Client: How does a small protein grip a surface where arginines and a lysine sit among glutamates, threonines and alanines? My target is a HEPN domain-containing protein from Hyphomicrobiales.

Target sequence: MTEGKYPGELASPEQIYELAEEYRRAATELLKLGRSGKPLTRAPFRLCAIHAIELYLTALLLRRGHNPNQLRKMQHDLSARTEHTLAAGLLLRAKTAKHLQSLSQNREYLVTRYGPEMAATASHITRLTATLEEVAVKVTVLIGLPPKAPAGPVAGGAAQGRDSAASLSAATANSTT

Starting minibinder: MDEMARDMQADFTAEFGEPVTVRSADAEDGRLGVEVRFRGKIFFVSAKTSADLFHAVEDILEEVKKQQ

Backbone model:
């Protein structure tokens, strides 16, 4: 029996990341086909967006030394992938992390593929769009960095506490810094 | 952009359980912009990306909700 028979078992983090990028590109085009108030028109976008998210998280876990068998055992459980990527240093907004957990809890990947009668249970389209972009951008940064040795006990996670999403926006009564 | 604002309006209205109005607005330097109306207050919000815009609007709405 030869090793590497299962799809993805021998894929590098870079290959999985490139696949995630292709799914994100496809999701971007599919979003344009969707129309407000017509939930089934958004299903192709949701399918590709959720799969891209899974691939981004997978690429990061591979980069951080998780083996393919660990990742295969998680299947489509985004809750498990989210937990492991947070432990590996992915810094998500709290509501983004909650949203990733809800995708798993509500089995949105199955609803999107097979359950059109459950379309009302799908997460809000603008939240899914924002979650995909946040995951993609933040994984892209971390994938490009070499794995770092843990810092000493000096600052725990505190040095990473930037709270700038739309900081310094030029409009009137706005913006967080 | 108009459809993004329409989706954002529907999604935030559903999430907060009361009317939120979101309309596209001009913003400088290629930024995305929306005008947001909630509980009688009006905000202009802009950001470089749609995710940053979504999060900025959400943060403003949460802050306004906490004031009452």
């Amino acid at each position: 029996m030869t090793e590497g028979k299962y799809p993805g078992e021998l894929a590098s983090p870079e290959q999985i990341y490139e696949l995630a990028e292709e799914y994100r590109r496809a999701a971007t085009e599919l979003l344009k086909l969707g129309r407000s108030g017509k939930p089934l028109t958004r299903a192709p976008f949701r399918l590709c967006a959720i799969h891209a998210i899974e691939l981004y998280l997978t690429a990061l876990l591979l980069r951080r030394g998780h083996n393919p068998n660990q990742l295969r055992k998680m299947q489509h459980d985004l809750s498990a992938r989210t937990e492991h990527t947070l432990a590996a240093g992915l810094l998500l907004r709290a509501k983004t992390a909650k949203h990733l957990q809800s995708l798993s809890q509500n089995r949105e990947y199955l609803v999107t593929r097979y359950g059109p009668e459950m379309a009302a249970t799908a997460s809000h389209i603008t939240r899914l769009t924002a979650t995909l972009e946040e995951v993609a951008v933040k994984v892209t940064v971390l994938i490009g960095l070499p794995p770092k040795a843990p810092a000493g006990p000096v600052a725990g996670g505190a040095a990473q506490g930037r709270d700038s999403a739309a900081s310094l926006s030029a409009a009137t009564a706005n913006s967080t810094t | 952009m108009d459809e993004m604002a329409r989706d954002m309006q529907a999604d935030f209205t559903a999430e907060f359980g009361e009317p939120v109005t979101v309309r596209s607005a001009d913003a400088e330097d290629g930024r995305l912009g929306v005008e947001v109306r909630f509980r009688g207050k009006i905000f202009f919000v802009s950001a470089k990306t749609s995710a940053d815009l979504f999060h900025a609007v959400e943060d403003i709405l949460e802050e306004v909700k906490k004031q009452q």

Consultant: It has to match those charges while paying for the water it displaces. Every structure and change in binding here is predicted, and none is measured. Mutations are always in the binder, and each design is compared with the best so far, the reference.

Client: Take A51Q/E58K, in helix 2. A51 touches target A130 and E133, while E58 forms salt bridges with target K95 and R127.

Consultant: The design ranks far worse, with no reliable binding pose. Glutamine may be too bulky, and lysine may repel its positive neighbours, but this pair cannot separate the effects.

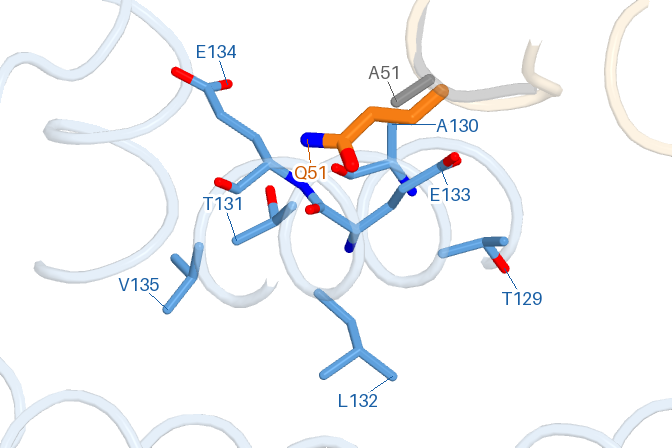
A51Q overlaid on the reference pose near target A130 and E133, with the old side chain gray, the new one orange and target residues blue. In every panel, a dashed line is a polar contact in that particular model; the text follows the consensus of the predictions, so the two can differ.

Client: What about R6E, in helix 1? The arginine rests against target S36.

Consultant: The ranking is about level, so the reference stays. E6 only grazes S36, and binder E15 gains a salt bridge to target K95. The arginine seems dispensable.

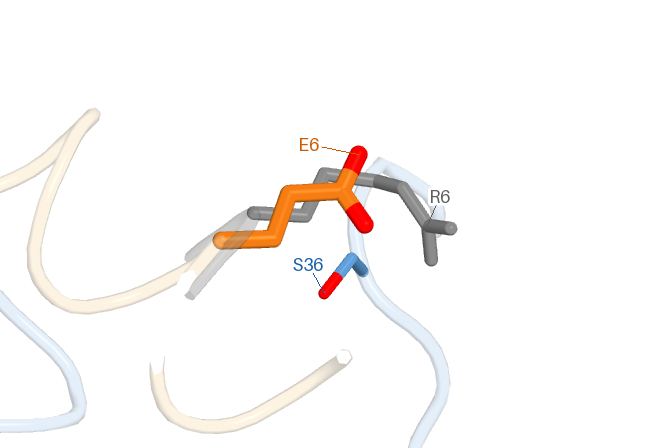
R6E beside target S36.

Client: And F54M/E58K? In helix 2, F54 lies against target T126, R127 and A130, and E58 pairs with target K95 and R127.

Consultant: It comes out far behind in the prediction and cannot be placed with confidence. Losing the ring, reversing the charge or both could be responsible.

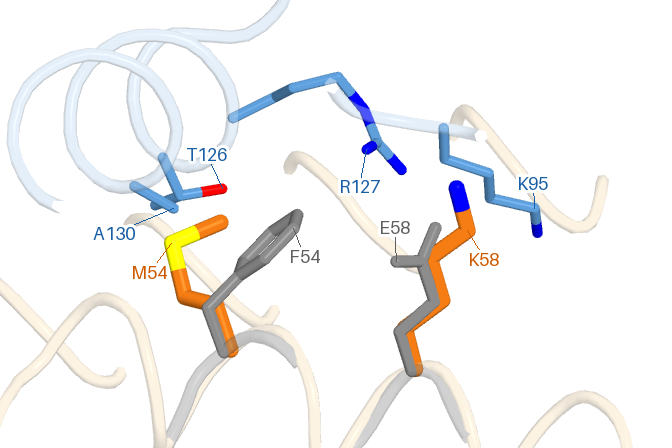
F54M/E58K overlaid on the reference pose, with target K95, T126, R127 and A130.

Client: How does E15V/D59Q fare? E15 in helix 1 pairs with target R127, and D59 in helix 2 with target R93.

Consultant: It ranks far worse, and the pose is uncertain. Neither replacement is charged, so lost attraction to the arginines is a plausible cause.

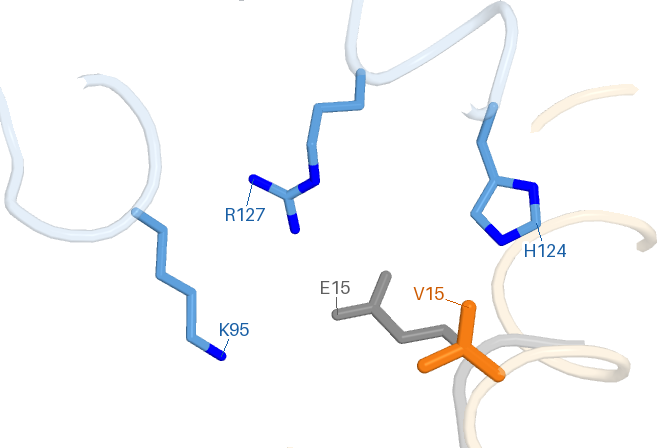
E15V overlaid on the reference pose near target K95, H124 and R127.

Client: Consider D7V/E62L. D7 in helix 1 hydrogen-bonds to target S36, pairs with R42 and touches I125. E62 in helix 2 pairs with target K95.

Consultant: This falls far behind, without a dependable pose. Hydrophobic side chains cannot form those salt bridges, which probably matters, though neither mutation can be singled out.

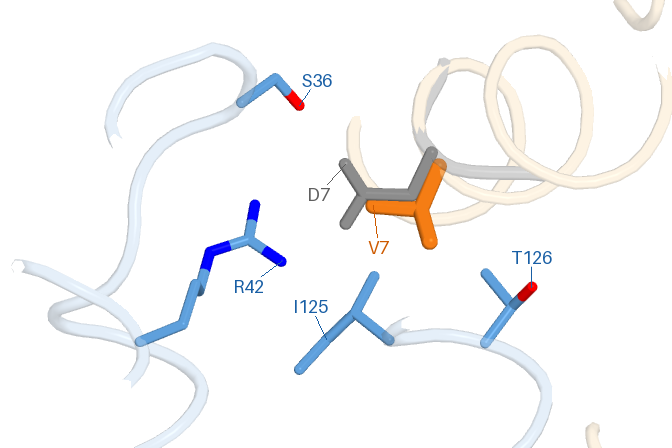
D7V overlaid on the reference pose near target S36, R42 and I125.

Client: What about A51G? The alanine contacts target A130 and E133, and its backbone hydrogen-bonds to E133.

Consultant: It ranks better and becomes the reference. Glycine keeps the backbone bond and gives up the packing. Binder E15 gains a salt bridge to target K95, while binder E58 stops packing against that lysine but stays paired with it. Removing the methyl group may let helix 2 settle more comfortably.

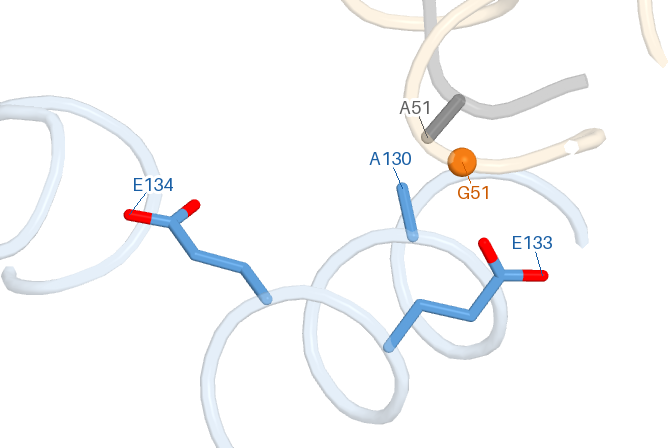
A51G beside target A130, E133 and E134.

Client: And A14L/F44R? A14 in helix 1 just brushes target H124. F44 in strand 3 shares a backbone hydrogen bond with target S169.

Consultant: That pair ranks worse. L14 now leans on H124, but R44 holds no lasting target contact. Disturbed strand pairing may outweigh the added packing.

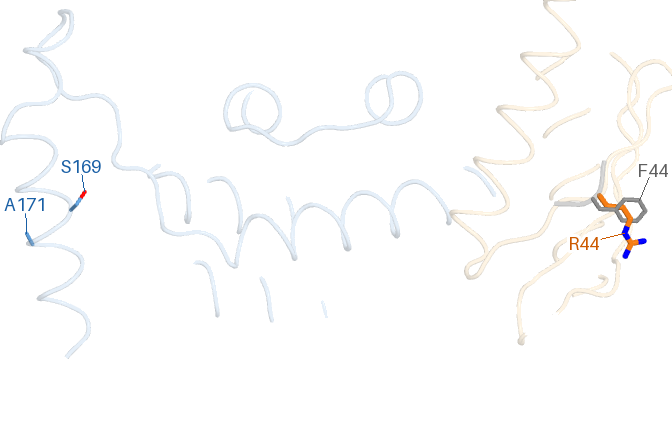
F44R with target S169 and A171.

Client: How about S50E, in helix 2? The serine makes only glancing contact with target T129 and E133.

Consultant: The ranking hardly moves, and the mutation is not kept. E50 lies against T129, apparently to little effect.

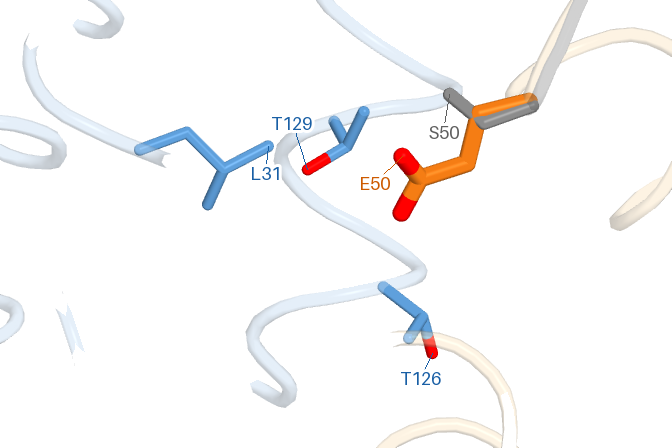
S50E near target T126 and T129, with the old binder overlaid on the new pose.

Client: Take R37M/T49K. R37 in strand 2 has no stable target contact, while the loop residue T49 touches and hydrogen-bonds to target E133.

Consultant: The prediction puts it behind. M37 still has no partner, and K49 touches E133 without a hydrogen bond or salt bridge. The lost threonine bond is the likelier cause, although M37 could affect the binder's fold.

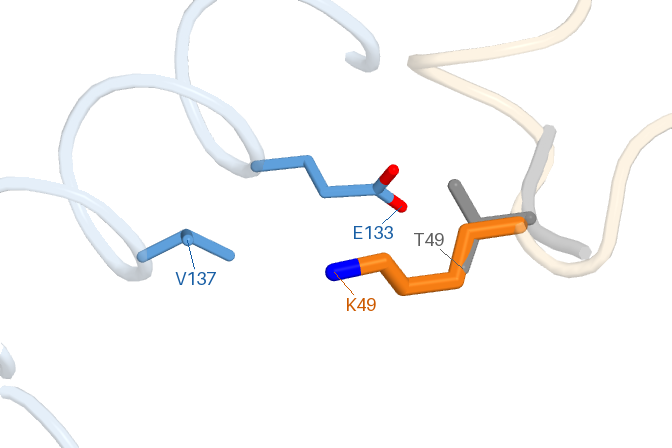
T49K beside target E133 and V137.

Client: What does E58K do alone? The glutamate bridges target K95 and R127.

Consultant: It ranks far worse, leaving no trustworthy pose. A lysine between two positive groups is probably repelled. This mutation could account for both earlier results that included it, though that does not clear its partners.

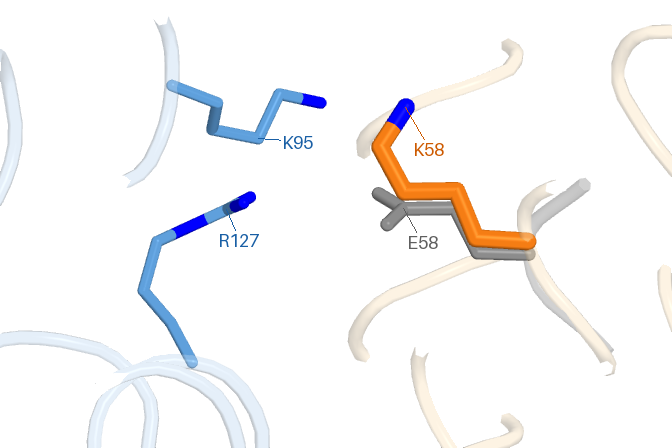
E58K with target K95 and R127.

Client: And D11E, in helix 1? D11 touches target H124 and T126, and hydrogen-bonds to the target's I125 and T126 backbone and T126 side chain.

Consultant: It comes out behind. E11 bonds to H124 and pairs with target R127 instead, and binder E3 loses a hydrogen bond to target S36. With the charge unchanged, aspartate's shorter reach seems to be what suits this backbone.

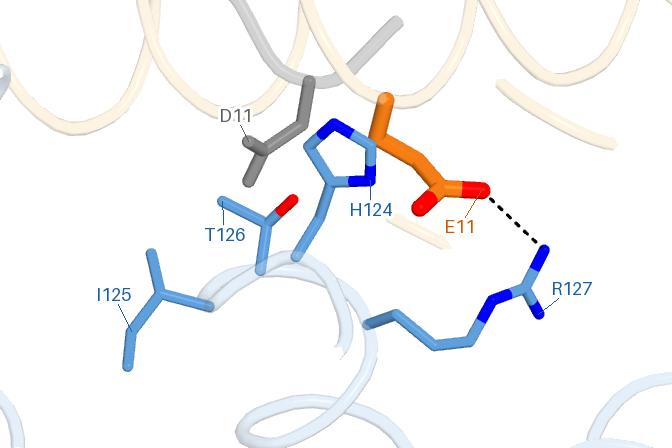
D11E with target H124, I125, T126 and R127.

Client: Consider T49W/H55Q. T49 bonds to target E133, and H55 in helix 2 sits against target R93, A130 and E134.

Consultant: The design ranks far worse, and no convincing pose emerges. Tryptophan may crowd the loop, or glutamine may fit less well than the histidine ring.

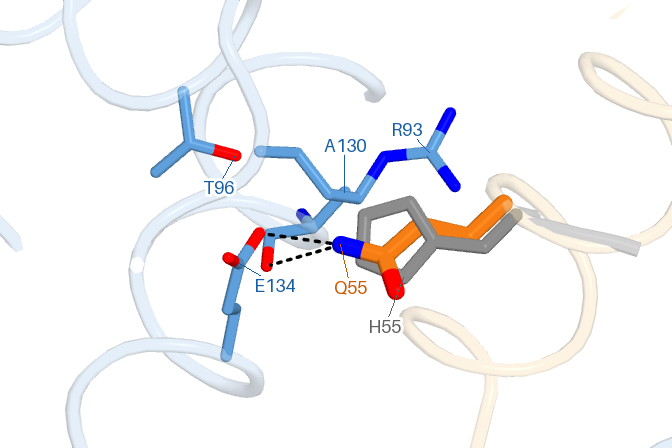
H55Q near target R93, A130 and E134.

Client: What about F54M alone? The ring covers target T126, R127 and A130.

Consultant: It lands far behind the reference. Methionine touches the same residues, so the contacts do not explain the drop. Perhaps a flat, rigid ring fills this space better than a flexible chain.

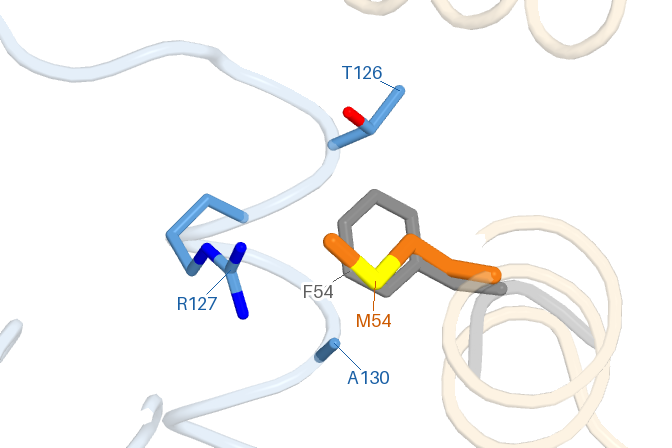
F54M against target T126, R127 and A130.

Client: And R6E/E62P? R6 now only skims target S36, and E62 pairs with target K95.

Consultant: This ranks worse. E6 still skims S36, and P62 loses the salt bridge, although binder R31 gains a bond to the target's A165 backbone and binder E58 packs against K95. R6E was neutral earlier, so I suspect the proline, which removes a charge and may distort helix 2.

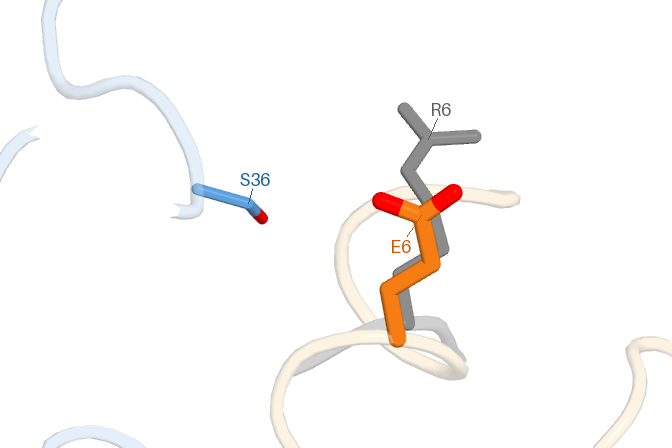
R6E near target S36.

Client: How does F43W fare, in strand 3? F43 has no persistent contact with the target.

Consultant: It ranks about the same, and the reference stands. W43 reaches target A170, but that contact seems to add little.

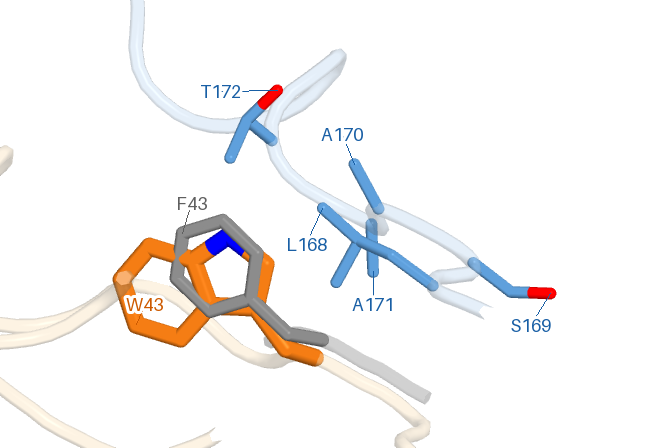
F43W along target L168 to T172.

Client: Take A14E/E62D. A14 scarcely reaches target H124, and E62 pairs with target K95.

Consultant: It comes out ahead in the prediction, and both mutations are carried forward. E14 lies against H124 and hydrogen-bonds to it, D62 keeps the salt bridge, and binder E58 regains its packing against K95. The new histidine bond is a plausible reason, but neither mutation appears alone.

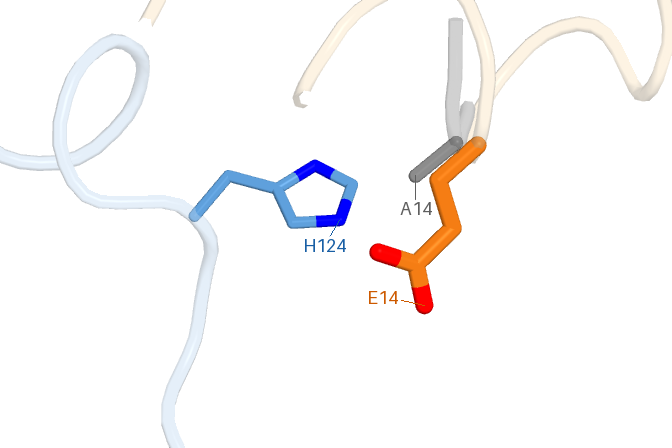
A14E beside target H124.

Client: What about D52L/F54N, in helix 2? D52 bonds through its backbone to target E133, with their negative charges close together. F54 contacts target T126, R127 and A130.

Consultant: It ranks far worse. L52 touches E133, while N54 hydrogen-bonds to target T129 and the T126 backbone but leaves R127 and A130. Binder M8, D11 and H55 gain contacts, yet binder G51 loses its bond to E133, and binder E3 loses bonds to target S36 and R42. Given F54M, the missing ring probably contributes, while the effect of D52L remains unresolved.

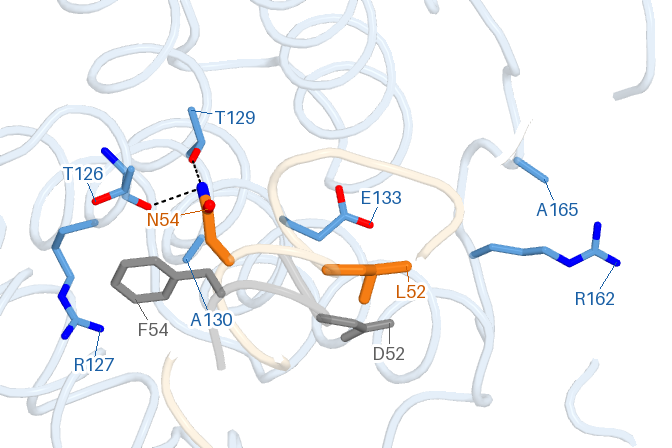
D52L/F54N with target T126, R127, T129, A130 and E133.

Client: Which design is best overall?

Consultant: The one carrying A14E/A51G/E62D, which ranks far better than the start and has a confidently predicted interface.

Its sequence: MDEMARDMQADFTEEFGEPVTVRSADAEDGRLGVEVRFRGKIFFVSAKTSGDLFHAVEDILDEVKKQQ

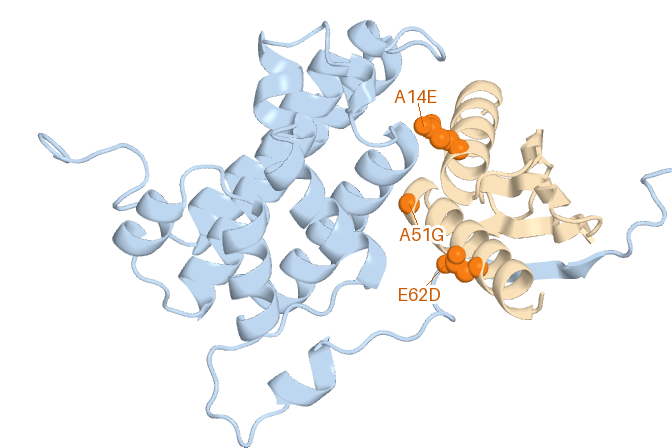
The final complex, with the target pale blue, the binder pale orange and the side chains changed by A14E/A51G/E62D as orange spheres.

Client: So what does this target want from a binder?

Consultant: The predictions favor acidic side chains facing its positive ones. Binder E58 and E15 meet target K95 and R127, binder D62 meets K95, binder D59 meets target R93, and binder E3 and D7 meet target R42. Of these, only E58 is probed alone.

On the binder, they also favor a short aspartate at 11, a phenylalanine ring at 54 and a tiny glycine at 51. Paired mutations give more tentative support for E14 beside target H124, T49 bonding to target E133, H55 against target R93, and strand 3 pairing with the target backbone from S167 to A171.

They disfavor a positive charge at binder position 58, neutralizing pairs of interface acids, lengthening D11, replacing F54 with methionine or asparagine, and probably proline at 62. An added contact alone, as with S50E or F43W, need not improve predicted binding.